# Substitutions in a minibinder against ZapA

The target is cell division protein ZapA from Sporolituus thermophilus DSM 23256.

Target sequence: MEKHETYTIKNTCGYYEYVHHVMADIAETVSMLSQVVRNLELIKADIDELAEENEELASELRKVLAVGLEKVLNVR

Starting binder sequence: MSLERILSLINSLGKQIAKLEVLIELNKKYPKDMSDEERDEIVAKIVKKREEEVGELAAKVIRIYNRKKKEKQ

A model of the two together, with the target as the first chain:
């Protein structure tokens, strides 16, 4: 048996558990980003639908949303 | 009502971005280097910031909708 077995076995168990938690956080992050993209697509669809009734209103909302959503979506 | 759906979706975006920002900020430091009080302060600050930004945007959207409706009457 090698001296590295002590380091590898114990560290591998702790390391594996740590990596699992990190991977779960990454998966949650991907899920949140997917939901953000979906909601943006739904907003665009609702504005496109509104444009059929009132193109001027839809155009104005697109301008306000382009600026305002940049602020809301800015993580940094 | 298209307006109500748009406002609901904007609110949902704010909540989802707040959760994402919290996740990012809490993973910038080792858990042992962050007290429970520091964590709670970070969360509260992020949530308040996003709620204020959503409220600002929602108010602008409502004002535009109401103004353009009056112009059509």
């Amino acid at each position: 048996m090698e001296k590295h077995e002590t380091y590898t076995i114990k560290n591998t168990c702790g390391y594996y558990e740590y990596v699992h938690h990190v991977m779960a956080d990454i998966a949650e992050t991907v899920s949140m980003l997917s939901q953000v993209v979906r909601n943006l697509e739904l907003i665009k669809a609702d504005i496109d639908e509104l444009a059929e009734e009132n193109e001027e209103l839809a155009s104005e909302l697109r301008k306000v949303l382009a600026v305002g959503l940049e602020k809301v979506l800015n993580v940094r | 009502m298209s307006l109500e759906r748009i406002l609901s979706l904007i609110n949902s975006l704010g909540k989802q971005i707040a959760k994402l920002e919290v996740l990012i900020e809490l993973n910038k430091k080792y858990p042992k280097d962050m007290s429970d009080e520091e964590r709670d302060e970070i969360v509260a600050k992020i949530v308040k910031k996003r709620e204020e930004e959503v409220g600002e945007l929602a108010a602008k959207v409502i004002r535009i909708y109401n103004r353009k409706k009056k112009e059509k009457q």

All structures here are computed rather than measured, so read every effect on binding as a prediction.

1. Is there any binding benefit from giving the binder Arg5→Gly, Leu9→Phe and Leu20→Ile? None: the set is a large predicted liability against the starting design. In the binder's first helix, Arg5 originally forms salt bridges with target Asp46 and Glu49, Leu9 rests against target Asn39, Leu42 and Ile43, and Leu20 meets target Thr29 and Leu33. The variant cannot be placed reliably, so lost charge pairing is only one possible cause.

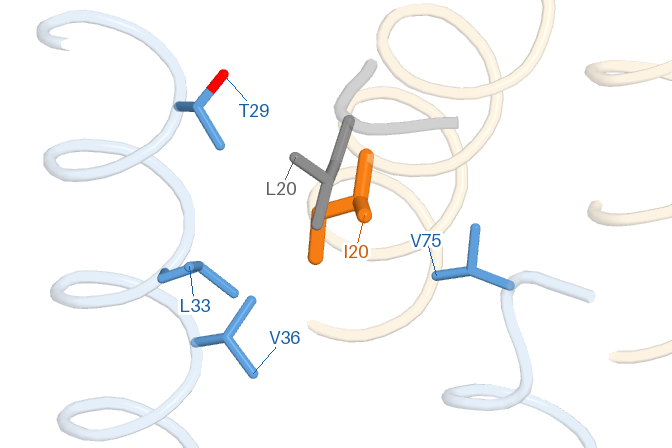
Leu20→Ile overlaid on the earlier pose near target Thr29 and Leu33, with the old side chain gray, the new one orange and target residues blue. Each close-up shows one of several predicted models, with close polar atoms joined by dashes; the text goes by what most predictions agree on, which may be fewer bonds.

2. Is Glu21→Ser harmful or helpful? Harmful, the prediction says, and the starting design stays. Glu21, in the binder's first helix, lies against Val75 near the target's C-terminus. Shortening it might sacrifice that contact in this design, but the variant has no dependable bound structure to show it.

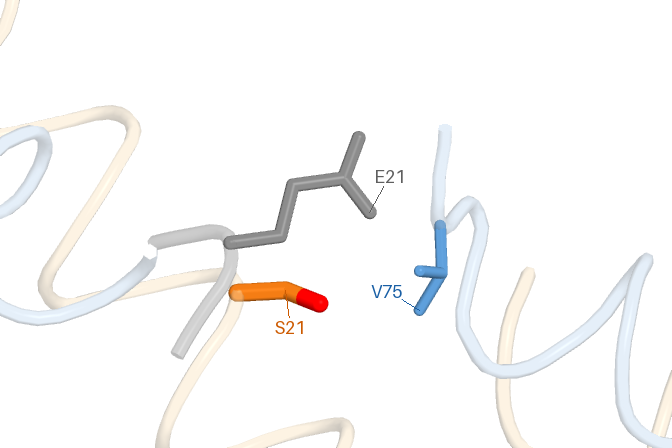
Glu21→Ser beside target Val75.

3. If the binder carried Ser2→Lys and Leu23→Ile, would binding get stronger? Yes, it is predicted to, and this becomes the best design so far. At the start of the first helix, Ser2 only grazes target Asp46, whereas lysine reaches target Leu50 and forms salt bridges with target Glu49 and Glu53. Binder Ile23 keeps leucine's contact with target Asp25 and adds Glu28. A positive charge plausibly suits the acidic patch, though neither substitution is tested alone.

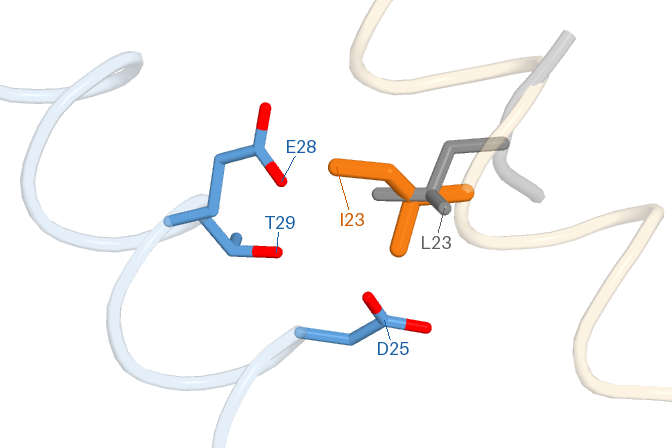
Leu23→Ile beside target Asp25, Glu28 and Thr29.

4. Would dropping the variant with Leu9→Ile and Ile64→Lys mean missing a better binder? No, predicted binding declines sharply. Binder Leu9 normally contacts target Asn39, Leu42 and Ile43, while Ile64, in the second helix, sits against target Leu61 and Val64. Putting a charge on that nonpolar pair could be costly, but with two substitutions and no trustworthy pose, this remains an inference.

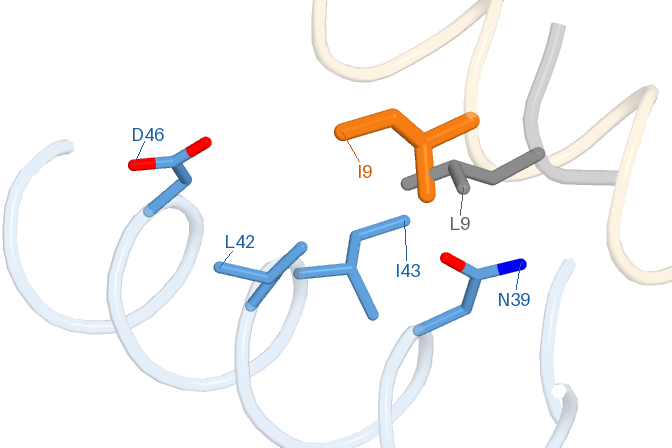
Leu9→Ile among target Asn39, Leu42, Ile43 and Asp46.

5. Tighter or looser binding after Leu13→Met and Glu21→Met? Looser, by prediction. Midway along the first helix, Leu13 touches target Val36, Asn39 and Leu40; methionine trades Val36 for Ile43 and Leu69. Binder position 21 loses target Val75, and binder Arg50 loses hydrogen bonds to the target backbone at Lys71 and Asn74. A poorer hold on the target's tail may contribute, and neither substitution is kept.

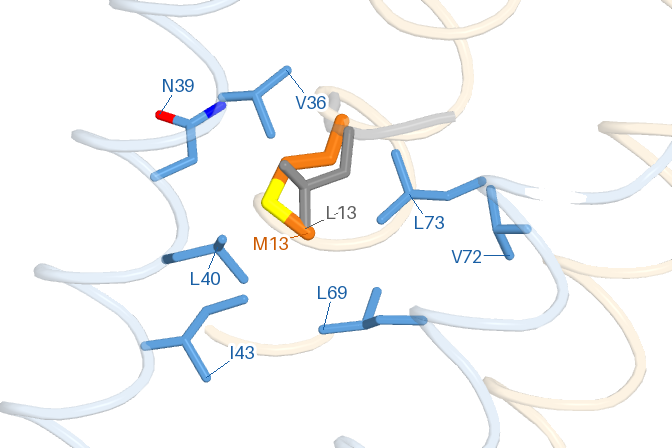
Leu13→Met among target Val36, Asn39, Leu40, Ile43 and Leu69.

6. Is the variant with Leu3→Phe, Ile17→Ser and Lys68→His expected to keep, gain or lose binding? It is expected to gain, and all three are carried forward. In the first helix, Ile17 contacts target Leu73 and Val75; serine retains Leu73 and hydrogen-bonds to the backbone of target Val72. Late in the second helix, His68 replaces lysine's salt bridges to target Glu56 and Glu60 with a hydrogen bond to Glu60. Binder position 3 has no lasting contact either way. The new backbone bond is an appealing explanation, but the credit belongs to the set.

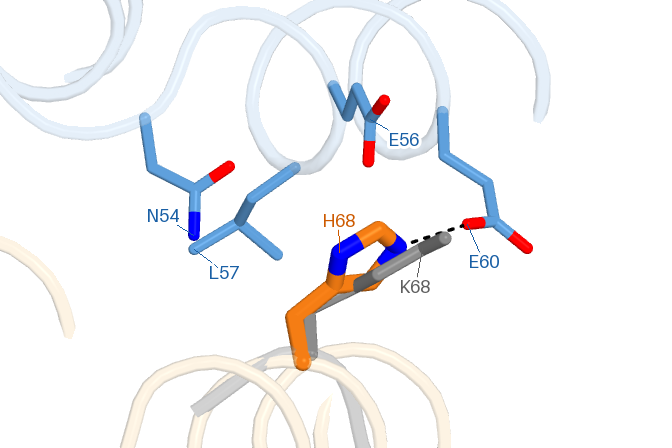
Lys68→His beside target Asn54, Glu56, Leu57 and Glu60.

7. Any binding benefit from Leu9→Val, Leu13→Ile and Arg50→Tyr? None: together they are a major predicted liability. Binder Val9 no longer reaches target Leu42, and Ile13 exchanges target Val36 for Leu69. In the second helix, Tyr50 hydrogen-bonds to the target backbone at Val75 instead of Val72, and binder Ser17 also loses its bond to Val72. Altered packing and a disturbed grip on the backbone could both matter.

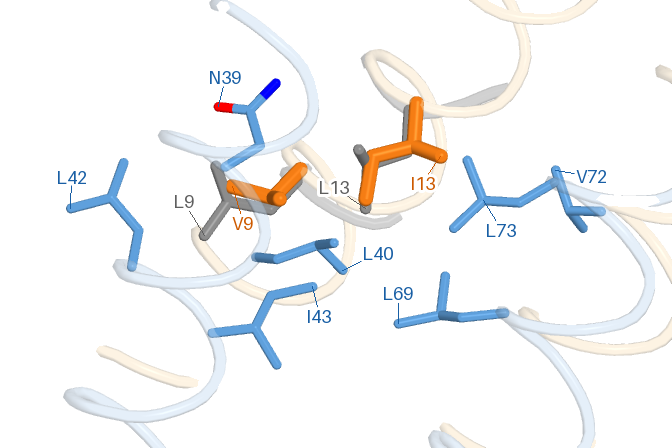
Leu13→Ile and Leu9→Val among target Asn39, Leu40, Leu42, Ile43 and Leu69.

8. Is Val61→Leu harmful or helpful? Neither, apparently: predicted binding is about level, so valine stays. In the second helix, binder Val61 touches target Leu61, and leucine extends to target Val64 and Leu65 as well. The site seems to accept a larger nonpolar side chain without rewarding the extra contact.

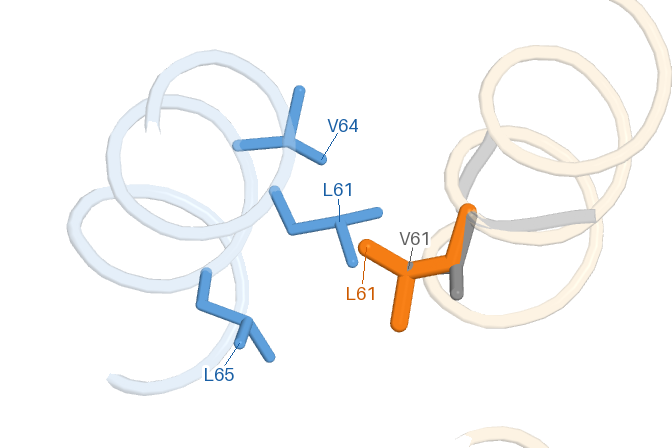
Val61→Leu facing target Leu61, Val64 and Leu65.

9. If the binder carried Arg5→Leu, would it hold the target more strongly? No, modelled binding would weaken greatly. Binder Arg5 forms a salt bridge with target Asp46, which leucine hardly reaches. Since this substitution comes alone, it is good evidence that a long, positive side chain matters opposite this acidic part of the target.

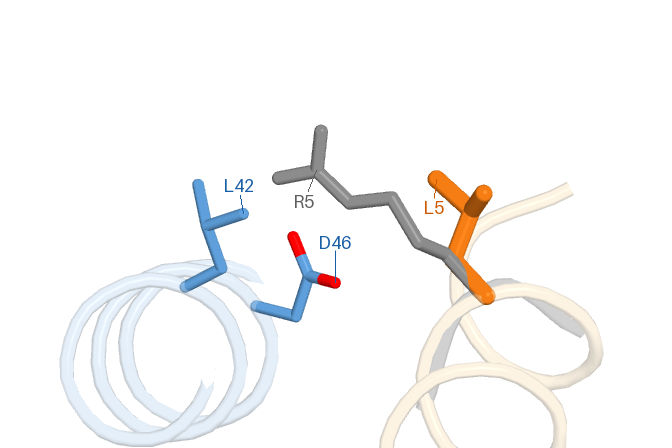
Arg5→Leu near target Leu42 and Asp46.

10. Would passing over Glu21→Ser, now made on the best design so far, mean missing a better binder? Yes, it is predicted to bind better and is kept. Here binder Glu21 only brushes target Asn74, whereas serine nestles against target Val75 and hydrogen-bonds to its backbone. Binder Leu20 and Ile24 also pick up Val75. The same substitution hurts in round 2, so context matters: the intervening changes, perhaps Ser17, may position the target's tail where a short hydroxyl side chain can catch it.

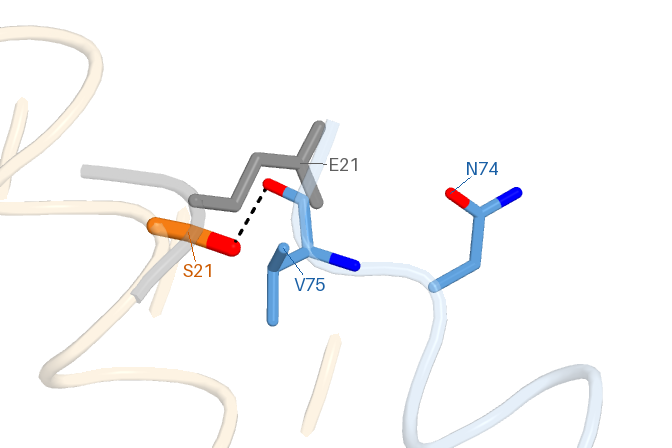
Glu21→Ser beside target Asn74 and Val75.

11. Tighter or looser after Gln16→Thr, Asn27→His and Pro31→Tyr? Much looser, in the prediction. In the first helix, Gln16 hydrogen-bonds to target Gln35 and Asn39; threonine retains only the packing against target Met32 and Val36. Binder His27 preserves the hydrogen bond to target Asp25, and the binder's loop position 31 moves from target His21 to Tyr18. Losing glutamine's polar reach is a plausible cause, although it is not isolated.

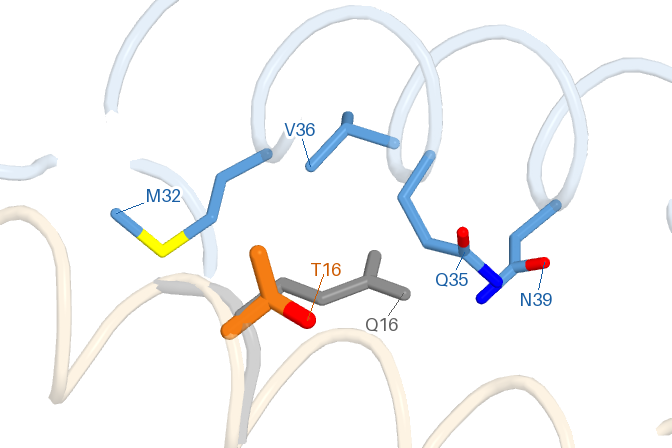
Gln16→Thr among target Met32, Gln35, Val36 and Asn39.

12. Should a variant with Ile24→Val, Leu57→His and Ile64→Leu keep, gain or lose binding? It is expected to lose a great deal. Beforehand, binder Ile24 touches target Val75, and Ile64 touches target Glu60, Leu61 and Val64. Binder Leu57, in the second helix, fits against target Val64, Leu65, Gly68 and Leu69. Polar histidine may suit that greasy surface poorly, but no convincing complex emerges to confirm it.

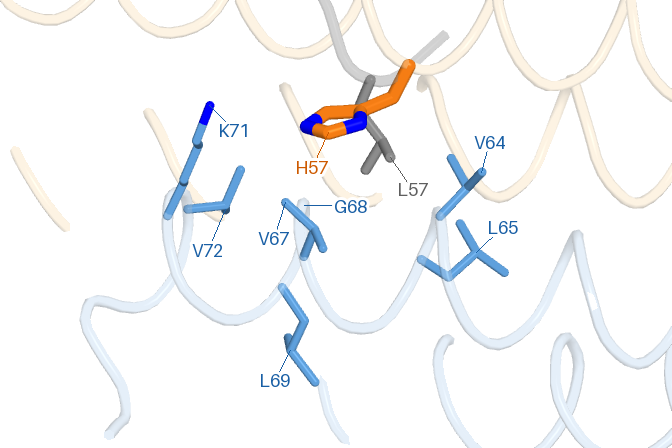
Leu57→His among target Val64, Leu65, Gly68 and Leu69.

13. Does Ser17→Tyr bring any binding benefit? None; it is a severe predicted liability. Binder Ser17 lies against target Leu73 and bonds to the backbone of target Val72. The variant's placement is uncertain, but a bulky ring probably crowds the target's tail. Isoleucine is accommodated here in earlier designs, which suggests that more than the lost hydrogen bond is involved.

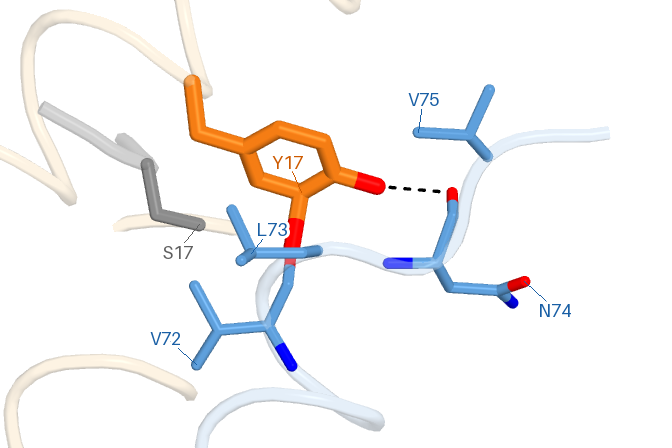
Ser17→Tyr beside target Val72, Leu73, Asn74 and Val75.

14. Are Ile6→Asn, Asn27→Leu and Tyr65→Met harmful or helpful? Very harmful, the prediction indicates. In the first helix, Ile6 presses against target Asp46, while asparagine makes only glancing contact. Binder Leu27 cannot supply the former hydrogen bond to target Asp25. In the second helix, Met65 keeps target Leu57 and adds Leu61, apparently too little to offset the losses at both ends of the first helix.

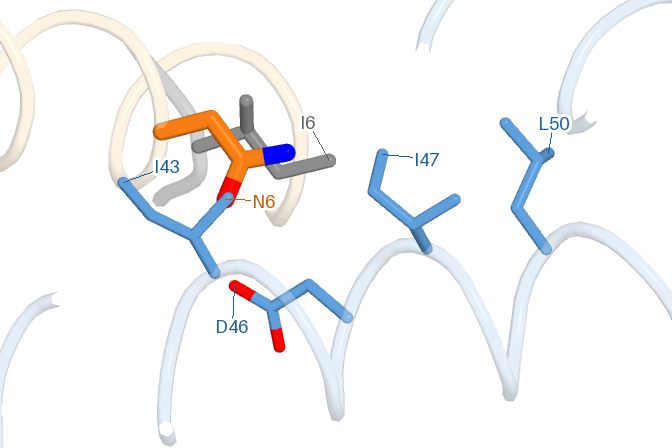
Ile6→Asn near target Ile43, Asp46, Ile47 and Leu50.

15. With Leu9→Asp, Ser12→Asn and Ile23→Arg, would binding get stronger? No, it is predicted to weaken. Binder Asp9 gives up target Asn39 and Leu42 and brings a negative charge near target Asp46. Binder position 12 scarcely meets target Asn39 in either form. Binder Arg23 gains a salt bridge with target Asp25, but repulsion and lost packing at position 9 may outweigh it.

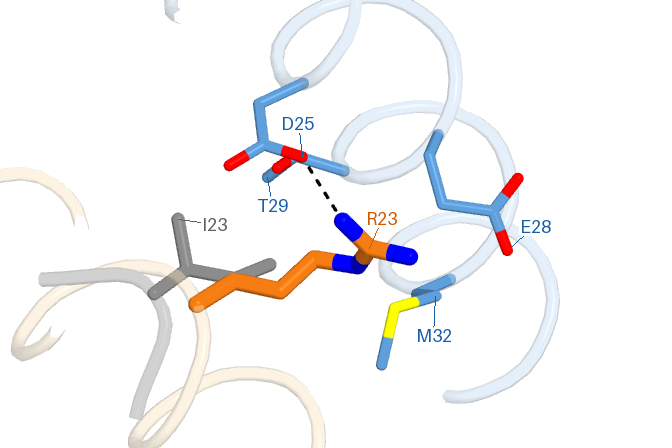
Ile23→Arg beside target Asp25, Glu28, Thr29 and Met32.

16. Would leaving out the variant with Gln16→Leu, Ser21→Leu and His68→Gly mean missing a better binder? No, computed binding falls steeply. Each substitution removes hydrogen bonding: position 16 to target Gln35 and Asn39, position 21 to the backbone of target Val75, and position 68 to target Glu60. The binder shifts, with its Leu16 now against target Thr29, Met32 and Leu33. Together, these polar contacts may keep the helices in register.

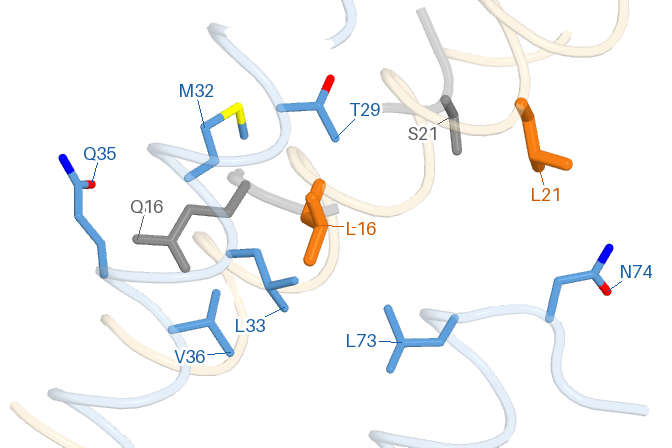
Gln16→Leu and Ser21→Leu near target Thr29, Met32, Leu33 and Asn74.

17. Tighter or looser binding after Leu13→Phe? Looser, as modelled. Binder Leu13 sits among target Val36, Asn39, Leu40, Leu69 and Leu73. Phenylalanine swaps Asn39 for Val72, and binder Ser17 loses its hydrogen bond to that valine's backbone. The ring suits the pocket's largely nonpolar chemistry, but its size or shape seems to unsettle neighboring contacts.

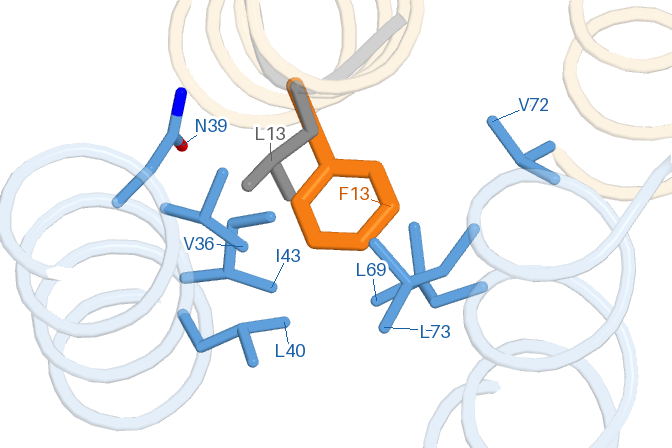
Leu13→Phe among target Val36, Leu40, Leu69, Val72 and Leu73.

18. Is the Leu9→Ile variant expected to keep, gain or lose binding? It is expected to keep it, and leucine stays. Either side chain contacts target Asn39, Leu42 and Ile43, so branching seems to matter little at this size. That points to Ile64→Lys as the likelier cause of the decline in round 4, although the surrounding design differs.

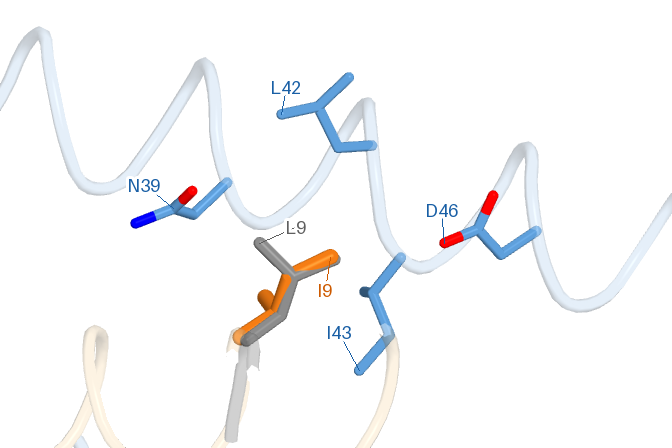
Leu9→Ile beside target Asn39, Leu42, Ile43 and Asp46.

19. Any binding benefit from Arg39→Ile and Val61→Ser? None; the pair is a large predicted liability. Binder position 39, in the second helix, has no persistent target contact before or after. Binder Val61 rests on target Leu61, whereas serine only skims that area, and binder His68 loses its packing against target Glu60. Lost nonpolar contact is a reasonable explanation, though an effect of Ile39 on the binder's own fold cannot be excluded.

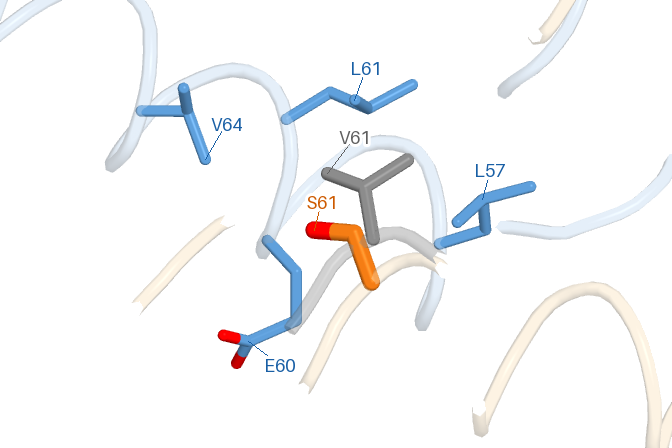
Val61→Ser near target Leu57, Glu60, Leu61 and Val64, with the old binder overlaid on the new pose.

The best design overall comes from round 10 and carries Ser2→Lys, Leu3→Phe, Ile17→Ser, Glu21→Ser, Leu23→Ile and Lys68→His. It is predicted to bind far better than the starting design, with a confidently modelled interface.

Final binder sequence: MKFERILSLINSLGKQSAKLSVIIELNKKYPKDMSDEERDEIVAKIVKKREEEVGELAAKVIRIYNRHKKEKQ

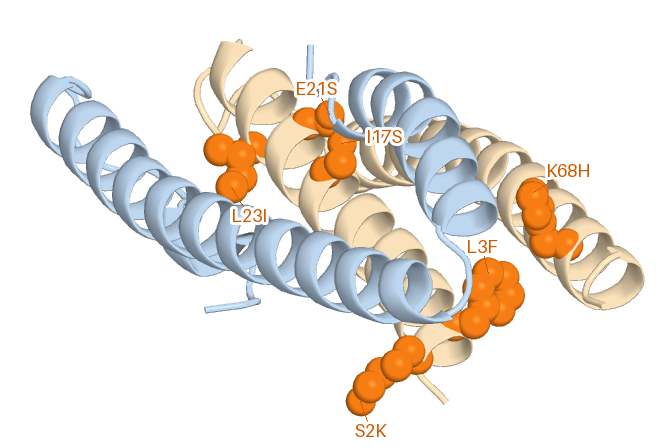
The whole final complex, with the target pale blue, the binder pale orange and side chains that differ from the start as orange spheres.

Against this target, the predictions favor a central strip of aliphatic side chains. That means leucine or isoleucine at binder position 9, leucine at 13, and valine or leucine at 61. Binder Leu57 and Ile64 continue the strip along the target's nonpolar face from Leu61 to Leu69, though their support comes from combined substitutions.

Around the strip, the predictions favor matched polar groups. Binder Arg5 opposite target Asp46 is the clearest case, with Lys2 facing the same acidic patch. Serines at binder positions 17 and 21 bond to the backbone of the target's tail, with Ser21 helping only once other substitutions are present. Grouped substitutions also suggest preserving the hydrogen bonds from binder Gln16 to target Gln35 and Asn39, from binder Asn27 to target Asp25, and from binder His68 to target Glu60.

The predictions argue most directly against leucine at binder position 5, phenylalanine at 13 and tyrosine at 17. Less directly, they disfavor a negative charge at 9 and polar or charged replacements at 6, 57, 61 and 64. Extra contacts alone do not ensure a predicted gain, so each substitution needs judging in the design that will carry it.